# Fitting an antibody to a Bacillus LprI family protein

This site poses a mixed chemical problem. Its helices put charged glutamates beside greasy side chains, while neighbouring loops expose polar backbone. An antibody must cover the hydrophobic surface and also replace the water it strips from polar groups.

The target is a lysozyme inhibitor LprI family protein from Bacillus, or possibly one domain of it: MSSLEKQEKHSENTVTTVDIRAEINNNYQLWDNKLNEIYRVLKNNMPANAFETLKSKQIAWIKAKESRVQAIINDPNNGTMALIEADEASYTMTKERCYELVNSYMN

The starting binder is an antibody Fv: VH: EVQLQESGPSLVKPSQTLSLTCSVTGDSKSAGRLSWIRKFPGNKLEYMGYIYSTGTTVYHPSLKSRISITRDTSKNQHYLQLSSVTTEDTATYYCANLKLEYWGEGTLVTVSA VL: DIVLTQSPATLSVTPGDSVSLSCRASQSIGNDLHWYQQKSHESPRLLIKYASNLMSGIPSRFSGSGSGTDFTLSINSVETEDFGMYFCQQSYSVLWTFGGGTKLEIK

The predicted pose of the binder on its target:
Amino acid sequence: MSSLEKQEKHSENTVTTVDIRAEINNNYQLWDNKLNEIYRVLKNNMPANAFETLKSKQIAWIKAKESRVQAIINDPNNGTMALIEADEASYTMTKERCYELVNSYMN
Amino acid sequence: EVQLQESGPSLVKPSQTLSLTCSVTGDSKSAGRLSWIRKFPGNKLEYMGYIYSTGTTVYHPSLKSRISITRDTSKNQHYLQLSSVTTEDTATYYCANLKLEYWGEGTLVTVSA
Amino acid sequence: DIVLTQSPATLSVTPGDSVSLSCRASQSIGNDLHWYQQKSHESPRLLIKYASNLMSGIPSRFSGSGSGTDFTLSINSVETEDFGMYFCQQSYSVLWTFGGGTKLEIK
Repeated sequence: MSSLEKQEKHSENTVTTVDIRAEINNNYQLWDNKLNEIYRVLKNNMPANAFETLKSKQIAWIKAKESRVQAIINDPNNGTMALIEADEASYTMTKERCYELVNSYMN
Repeated sequence: EVQLQESGPSLVKPSQTLSLTCSVTGDSKSAGRLSWIRKFPGNKLEYMGYIYSTGTTVYHPSLKSRISITRDTSKNQHYLQLSSVTTEDTATYYCANLKLEYWGEGTLVTVSA
Repeated sequence: DIVLTQSPATLSVTPGDSVSLSCRASQSIGNDLHWYQQKSHESPRLLIKYASNLMSGIPSRFSGSGSGTDFTLSINSVETEDFGMYFCQQSYSVLWTFGGGTKLEIK
């Protein structure tokens, strides 16, 4: 996990919405790929009944992330920054989920 | 429920680097995102810059060559550095959450020879 | 830069008067305009976000209106606790800026 944080790009003095979203999305993809890798490892190494519990939790987590993203986009009070806020939520939730799964299942 | 507190020296000499710390307590989900604002004598506010959860920063163009906003999310701390200060940088410095809903108390920094 | 021009610079009133403070943007900013109050020896306080949305805990005598380039903060029946500085701030562009402020003072 800490090596992946070192791979994150951190631009200074970003000047457009497009640039901010591109950087957030690049970092999001890094963690989304890692989440998929973690999930694959757990699927292959857990007892089947324990994995079915994890699968249900992961489906619920995906729905919660999508609901939060959509709520941010649909809130008329978020103005023109709504898409950046939604991208940040996706990034933050995905990064946190990676740490949650590693801490809970990959001791 | 978020609480913010600025800390750092109150007096800085011209040409030195002004360094401030913002400590954030309360809602940990907002700890990765922060704004820095200053208030000049004469009641003028300047949005100095801000940092997103990815570490992406946006700086006021007039400060671009002199400002750095960084953080340590494990300590819930954010840092402001402003290099090559002059007396025109004398101001009260605030940290606030990204959307400016919660503000620190502010700290007066005087730049004087 | 998006320049926000606040007028008047100073407004002298008697408690009980109703007042309007103006903020004009140098270009259209939709509703991405926010209002702050700063009393002596205090930090700024967010009153209204996105032109018209009153923050929780702010008295109902405060209201905001406008869109595009012309915005108004209204205080119905000013109370003695309302004297101080009022600032507008835009979040339309990634370079966020403040207006020059209006001082509300006792006549």

All structures and binding changes here are computed predictions, unconfirmed by measurement. Numbering is sequential along each chain, and antibody residues are marked heavy or light.

## The rim around the target's loops

Carrying heavy Tyr59Phe, light Tyr50Phe and light Ser91Asp, the first candidate is predicted to underperform the starting design. Originally, heavy Tyr59 rests against target Asn13, light Tyr50 hydrogen-bonds to the backbone of target Asn78, and light Ser91 grazes target Thr80 and Met81. Losing a bonded hydroxyl or burying a charge could be costly, but the candidate has no reliable modelled pose. The swaps are dropped.

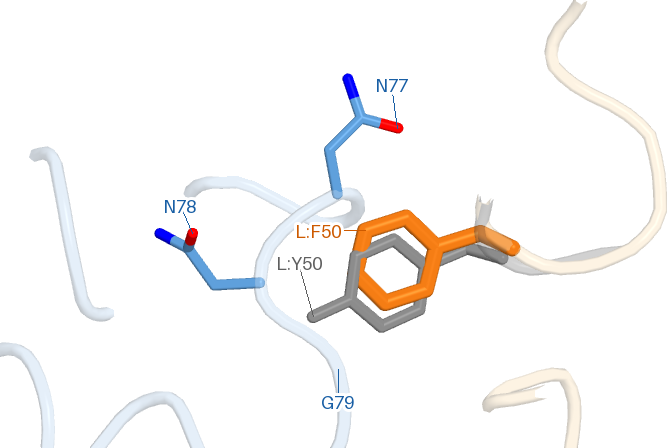
Light Tyr50Phe near target Asn77, Asn78 and Gly79, with the old side chain gray, the new one orange and target residues blue. Throughout, dashed lines are the polar contacts of just the one model drawn; the description keeps to bonds found in a majority of the models.

## Heavy CDR2 and its surroundings

Introduced into the starting design, heavy Thr54Ala is a large predicted improvement. Alanine keeps threonine's contacts with target Ile24 and Tyr91, and its backbone now hydrogen-bonds to target His10, Asn27 and Glu88. Heavy Thr56 and Val58 also reach target Ile20. Trimming a branched side chain probably lets the loop settle closer. This becomes the best design so far.

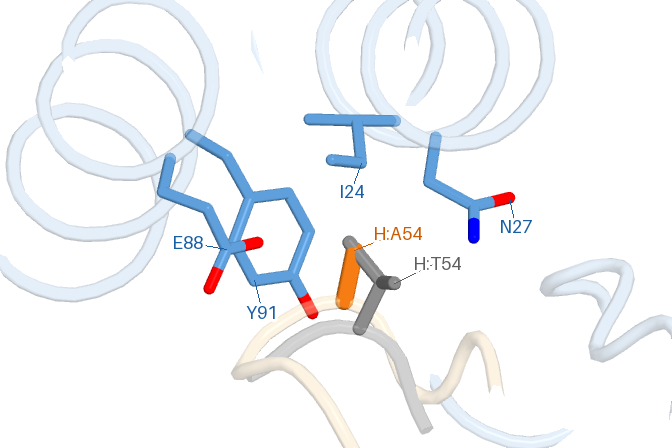
Heavy Thr54Ala among target Ile24, Asn27, Glu88 and Tyr91.

In this binder, heavy Ser53Ile, Ala54Val and Gly55Tyr sharply reduce predicted binding. The small residues they replace lie against target Glu88, Tyr91 and His10. No dependable pose emerges, so crowding is only a plausible explanation. None is kept.

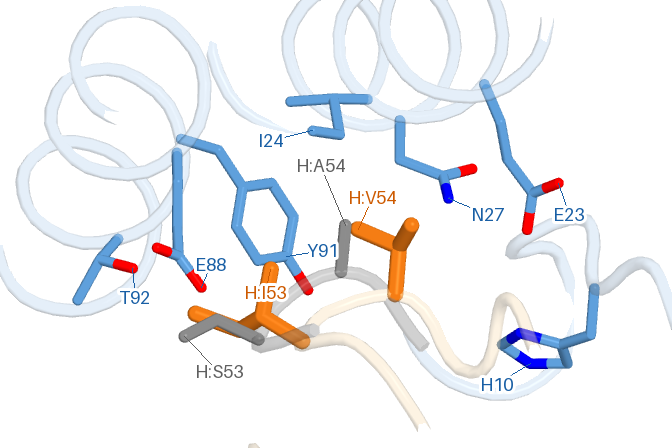
Heavy Ala54Val and Ser53Ile near target Ile24, Asn27, Glu88 and Tyr91.

Given heavy Ala54Pro, Thr57Lys and Lys99Arg, the best design so far is expected to bind far worse. Proline lacks the amide hydrogen that heavy Ala54 can donate, and the other swaps alter residues bonded to target loops. Without a trustworthy pose, the cause stays open, and the candidate is discarded.

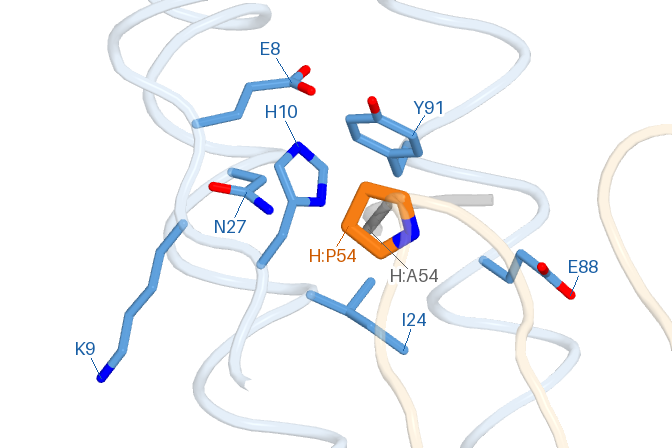
Heavy Ala54Pro near target His10, Asn27, Glu88 and Tyr91.

The prediction for heavy Ser53Ala with Thr57Lys is much stronger binding. Heavy Ala53 gives up serine's side-chain hydrogen bond to target Glu88 but keeps the backbone one. Where heavy Thr57 bonded only to target backbone, lysine adds a salt bridge to target Glu12, which heavy Tyr59 now hydrogen-bonds to as well. Charge pairing is an attractive explanation, though either swap may contribute. Both are carried forward.

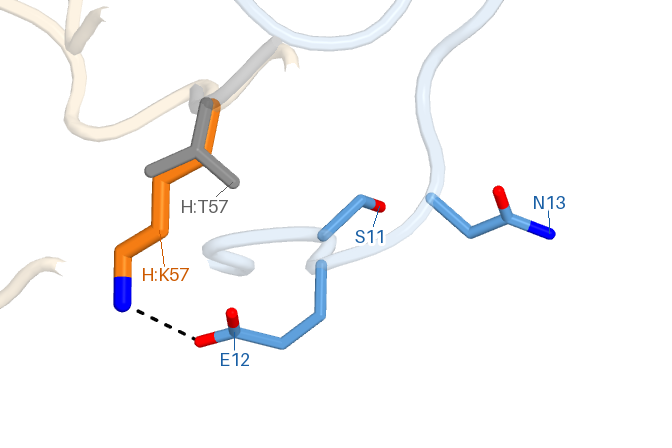
Heavy Thr57Lys beside target Ser11, Glu12 and Asn13.

## The hydrophobic patch and nearby glutamates

With heavy Tyr52Phe, Lys57Thr and Lys99Arg, the next candidate is predicted to fall far below the best design so far. Heavy Phe52 gains contact with target Met81, and heavy Arg99 pairs with target Glu85. However, the salt bridge and hydrogen bond to target Glu12 vanish, which may be part of the cost. The set is dropped.

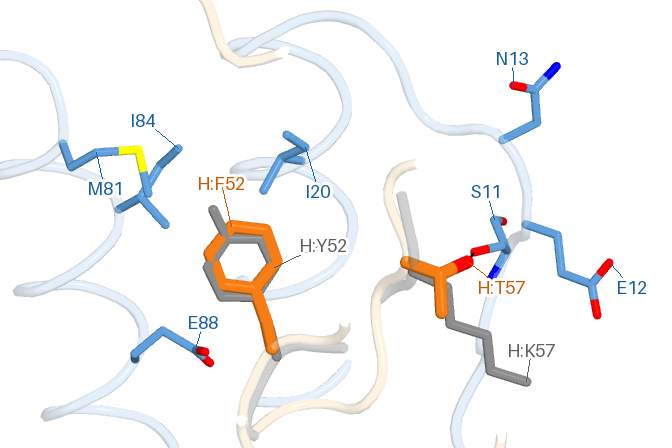
Heavy Tyr52Phe and Lys57Thr with target Glu12, Ile20, Met81 and Ile84.

Introduced together, heavy Tyr52Phe, light Tyr50Gln and light Trp96Phe are a predicted improvement. Heavy Phe52 adds target Met81 to its contacts with Ile20, Ile84 and Glu88, and light Phe96 presses on the same methionine, which tryptophan only brushed. Light Gln50 touches target Asn77 but loses tyrosine's hold on Asn78 and Gly79. Better nonpolar packing around the methionine may outweigh that loss, although no swap is isolated. All three join the best design so far.

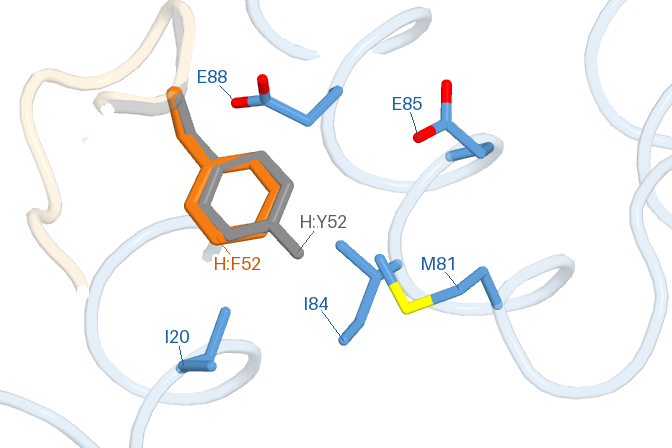
Heavy Tyr52Phe against target Ile20, Met81, Ile84 and Glu88.

In this binder, heavy Arg33Lys, Phe52Tyr and Leu98Ile reduce computed binding. Heavy Arg33 bridges target Glu85 and Glu88, whereas lysine scarcely reaches Glu88, suggesting that arginine's broad tip matters as well as its charge. Heavy Tyr52 also loses target Met81, and heavy Ile98 makes no lasting contact. None is retained.

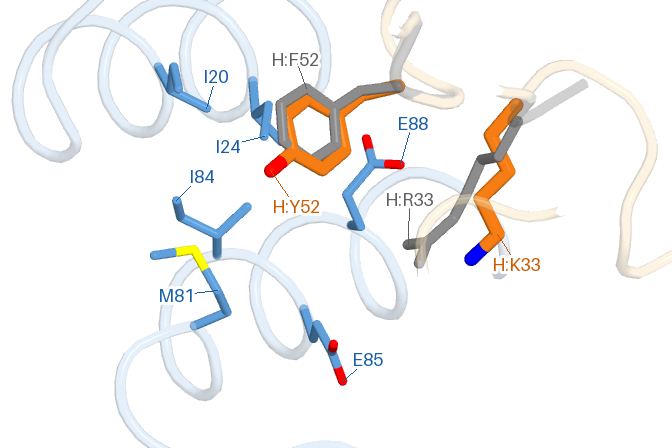
Heavy Phe52Tyr and Arg33Lys near target Met81, Glu85 and Glu88.

If the binder is given heavy Lys57Asp alone, it is expected to bind far worse. Lysine's salt bridge to target Glu12 and its backbone bonds to target Ser11 and Thr14 give way to faint contact. Repulsion between aspartate and glutamate probably unsettles this stretch, so lysine stays.

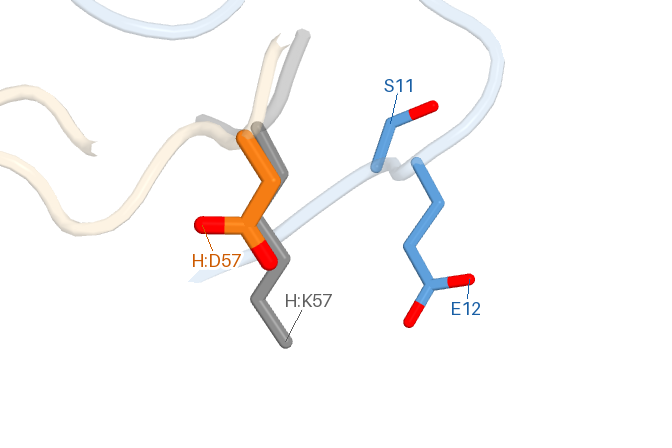
Heavy Lys57Asp beside target Ser11 and Glu12.

## The CDR3 loops and their neighbours

The forecast for heavy Gly55Thr, light Lys49Tyr and light Phe96Arg is much weaker binding. Beforehand, heavy Gly55 skims target His10, light Lys49 meets target Asn77, and light Phe96 covers target Met81. A charge may suit that methionine poorly, but the pose is too uncertain to tell. The swaps are rejected.

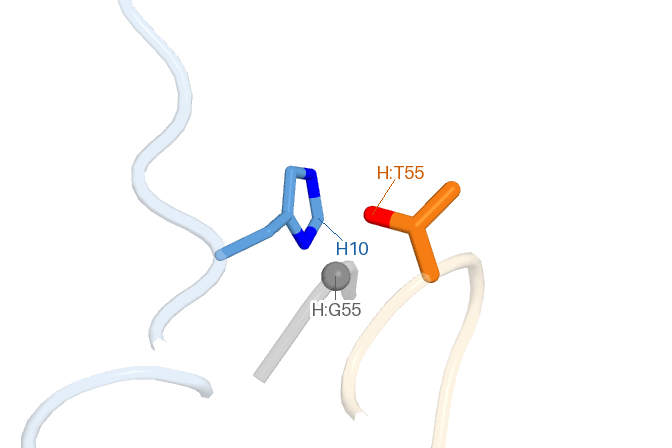
Heavy Gly55Thr next to target His10.

Carrying only heavy Lys99Arg, a candidate is predicted to underperform the best design so far. Lysine hydrogen-bonds to target Asn78; arginine bonds to that residue's backbone and forms a salt bridge with target Glu85, while heavy Ala31 loses target Thr92. These contacts do not clearly explain the decline, a reminder that a new salt bridge guarantees nothing. Lysine remains.

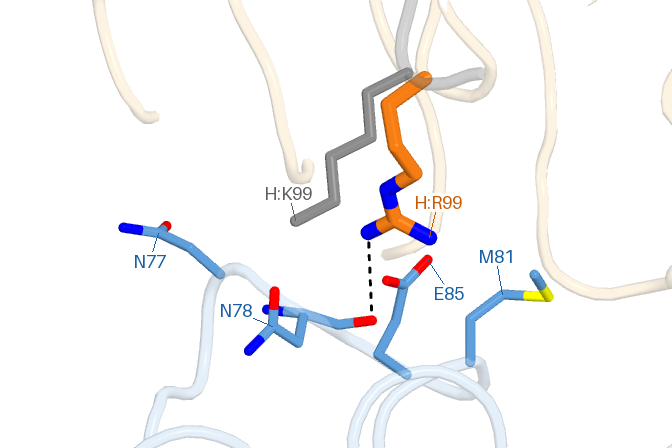
Heavy Lys99Arg near target Asn77, Asn78, Met81 and Glu85.

Introduced into this binder, light Tyr92Arg is roughly neutral for predicted binding. Either side chain lies against target Thr80, and arginine adds a hydrogen bond, perhaps worth little more than the bonds to water it replaces. Tyrosine is kept.

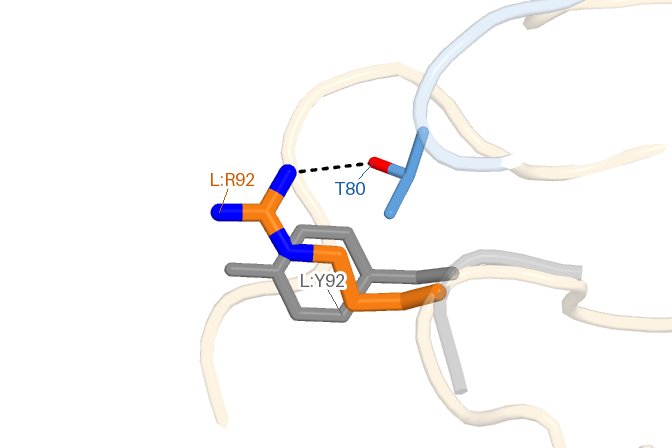
Light Tyr92Arg beside target Thr80.

## The heavy CDR2 turn and CDR1

In this binder, heavy Ala53Val and Ala54Pro greatly reduce modelled binding. Both touch more of the target than the alanines do, but heavy position 54 loses its backbone bonds to target Asn27 and Glu88, and heavy Arg33 parts from target Glu85. Extra packing apparently cannot repay those losses. The alanines stay.

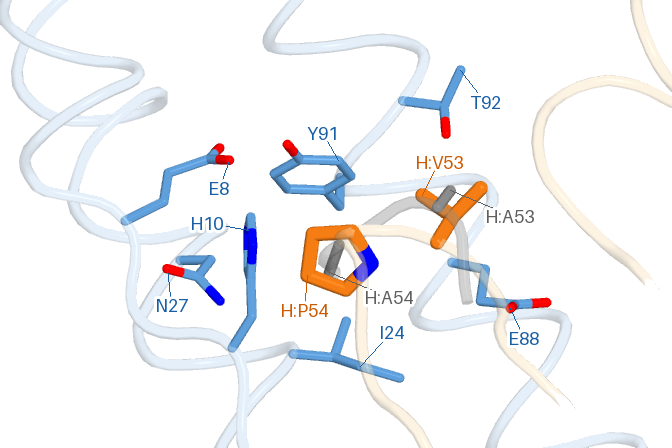
Heavy Ala54Pro and Ala53Val among target His10, Asn27, Glu88 and Tyr91.

Given heavy Arg33Phe, heavy Gly55Asn and light Phe96Tyr, the binder is expected to bind far worse. Heavy Phe33 touches target Glu88 but cannot form arginine's salt bridges, a likely contributor. Heavy Asn55 leans on target His10, and light Tyr96 still meets target Met81. This candidate is set aside.

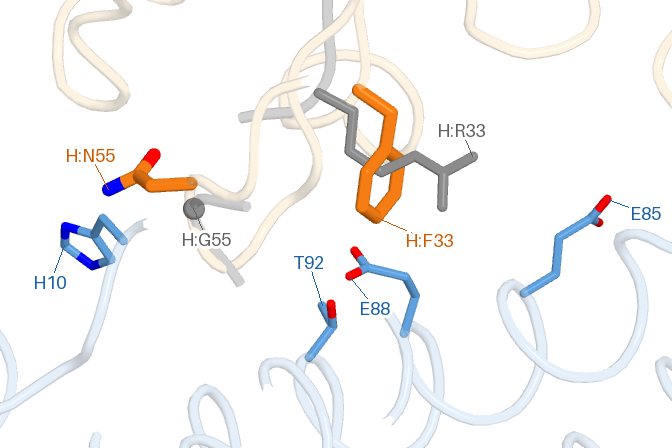
Heavy Arg33Phe and Gly55Asn with target His10, Glu85, Glu88 and Thr92.

The prediction for heavy Ala53Lys, Ala54Trp and Gly55Ser is much weaker binding. Heavy Lys53 brings a positive charge near target Arg68, heavy Trp54 loses alanine's backbone bonds to target Asn27 and Glu88, and heavy Ser55 presses on target His10. Repulsion and bulk may both hurt, and the swaps are not adopted.

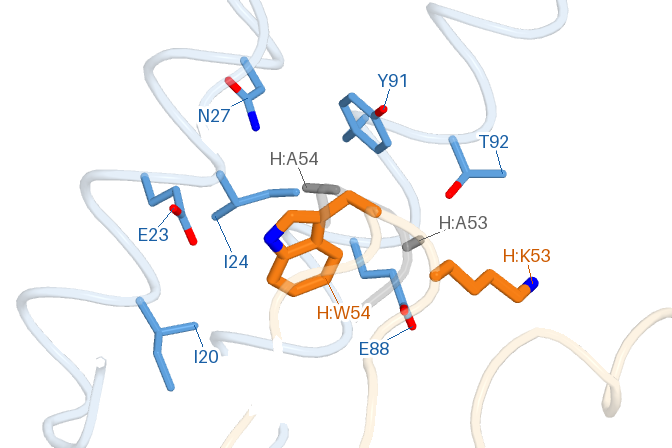
Heavy Ala54Trp and Ala53Lys near target Ile20, Ile24, Glu88 and Tyr91.

## The whole interface

The best design overall carries heavy Tyr52Phe, Ser53Ala, Thr54Ala and Thr57Lys with light Tyr50Gln and Trp96Phe. It has a confidently modelled interface and is predicted to bind far better than the start.

Its sequence is: VH: EVQLQESGPSLVKPSQTLSLTCSVTGDSKSAGRLSWIRKFPGNKLEYMGYIFAAGTKVYHPSLKSRISITRDTSKNQHYLQLSSVTTEDTATYYCANLKLEYWGEGTLVTVSA VL: DIVLTQSPATLSVTPGDSVSLSCRASQSIGNDLHWYQQKSHESPRLLIKQASNLMSGIPSRFSGSGSGTDFTLSINSVETEDFGMYFCQQSYSVLFTFGGGTKLEIK

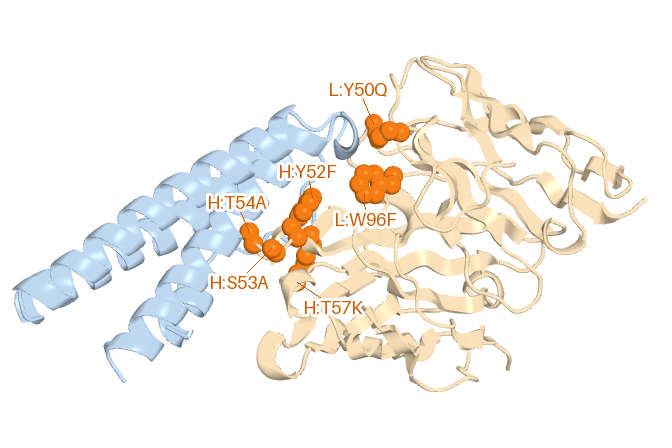
The final complex, with the target pale blue, the binder pale orange and side chains that differ from the start as orange spheres.

The predictions favor a compact turn at heavy positions 53 to 55, with alanine, alanine and glycine leaving the backbone room to bond to target His10, Asn27 and Glu88. They also favor precisely placed positive charges: heavy Arg33 by target Glu85 and Glu88, and heavy Lys57 by target Glu12. Phenylalanines at heavy 52 and light 96 appear to suit target Met81, while light 92 accepts tyrosine or arginine. Heavy Ala54 and Lys57 have the support of single swaps, whereas the rest of the turn, heavy Arg33 and the phenylalanines rest on combined ones.

The same predictions argue against bulk or proline in the turn, aspartate at heavy 57, arginine at heavy 99 and, more tentatively, positive charge beside target Met81 or Arg68.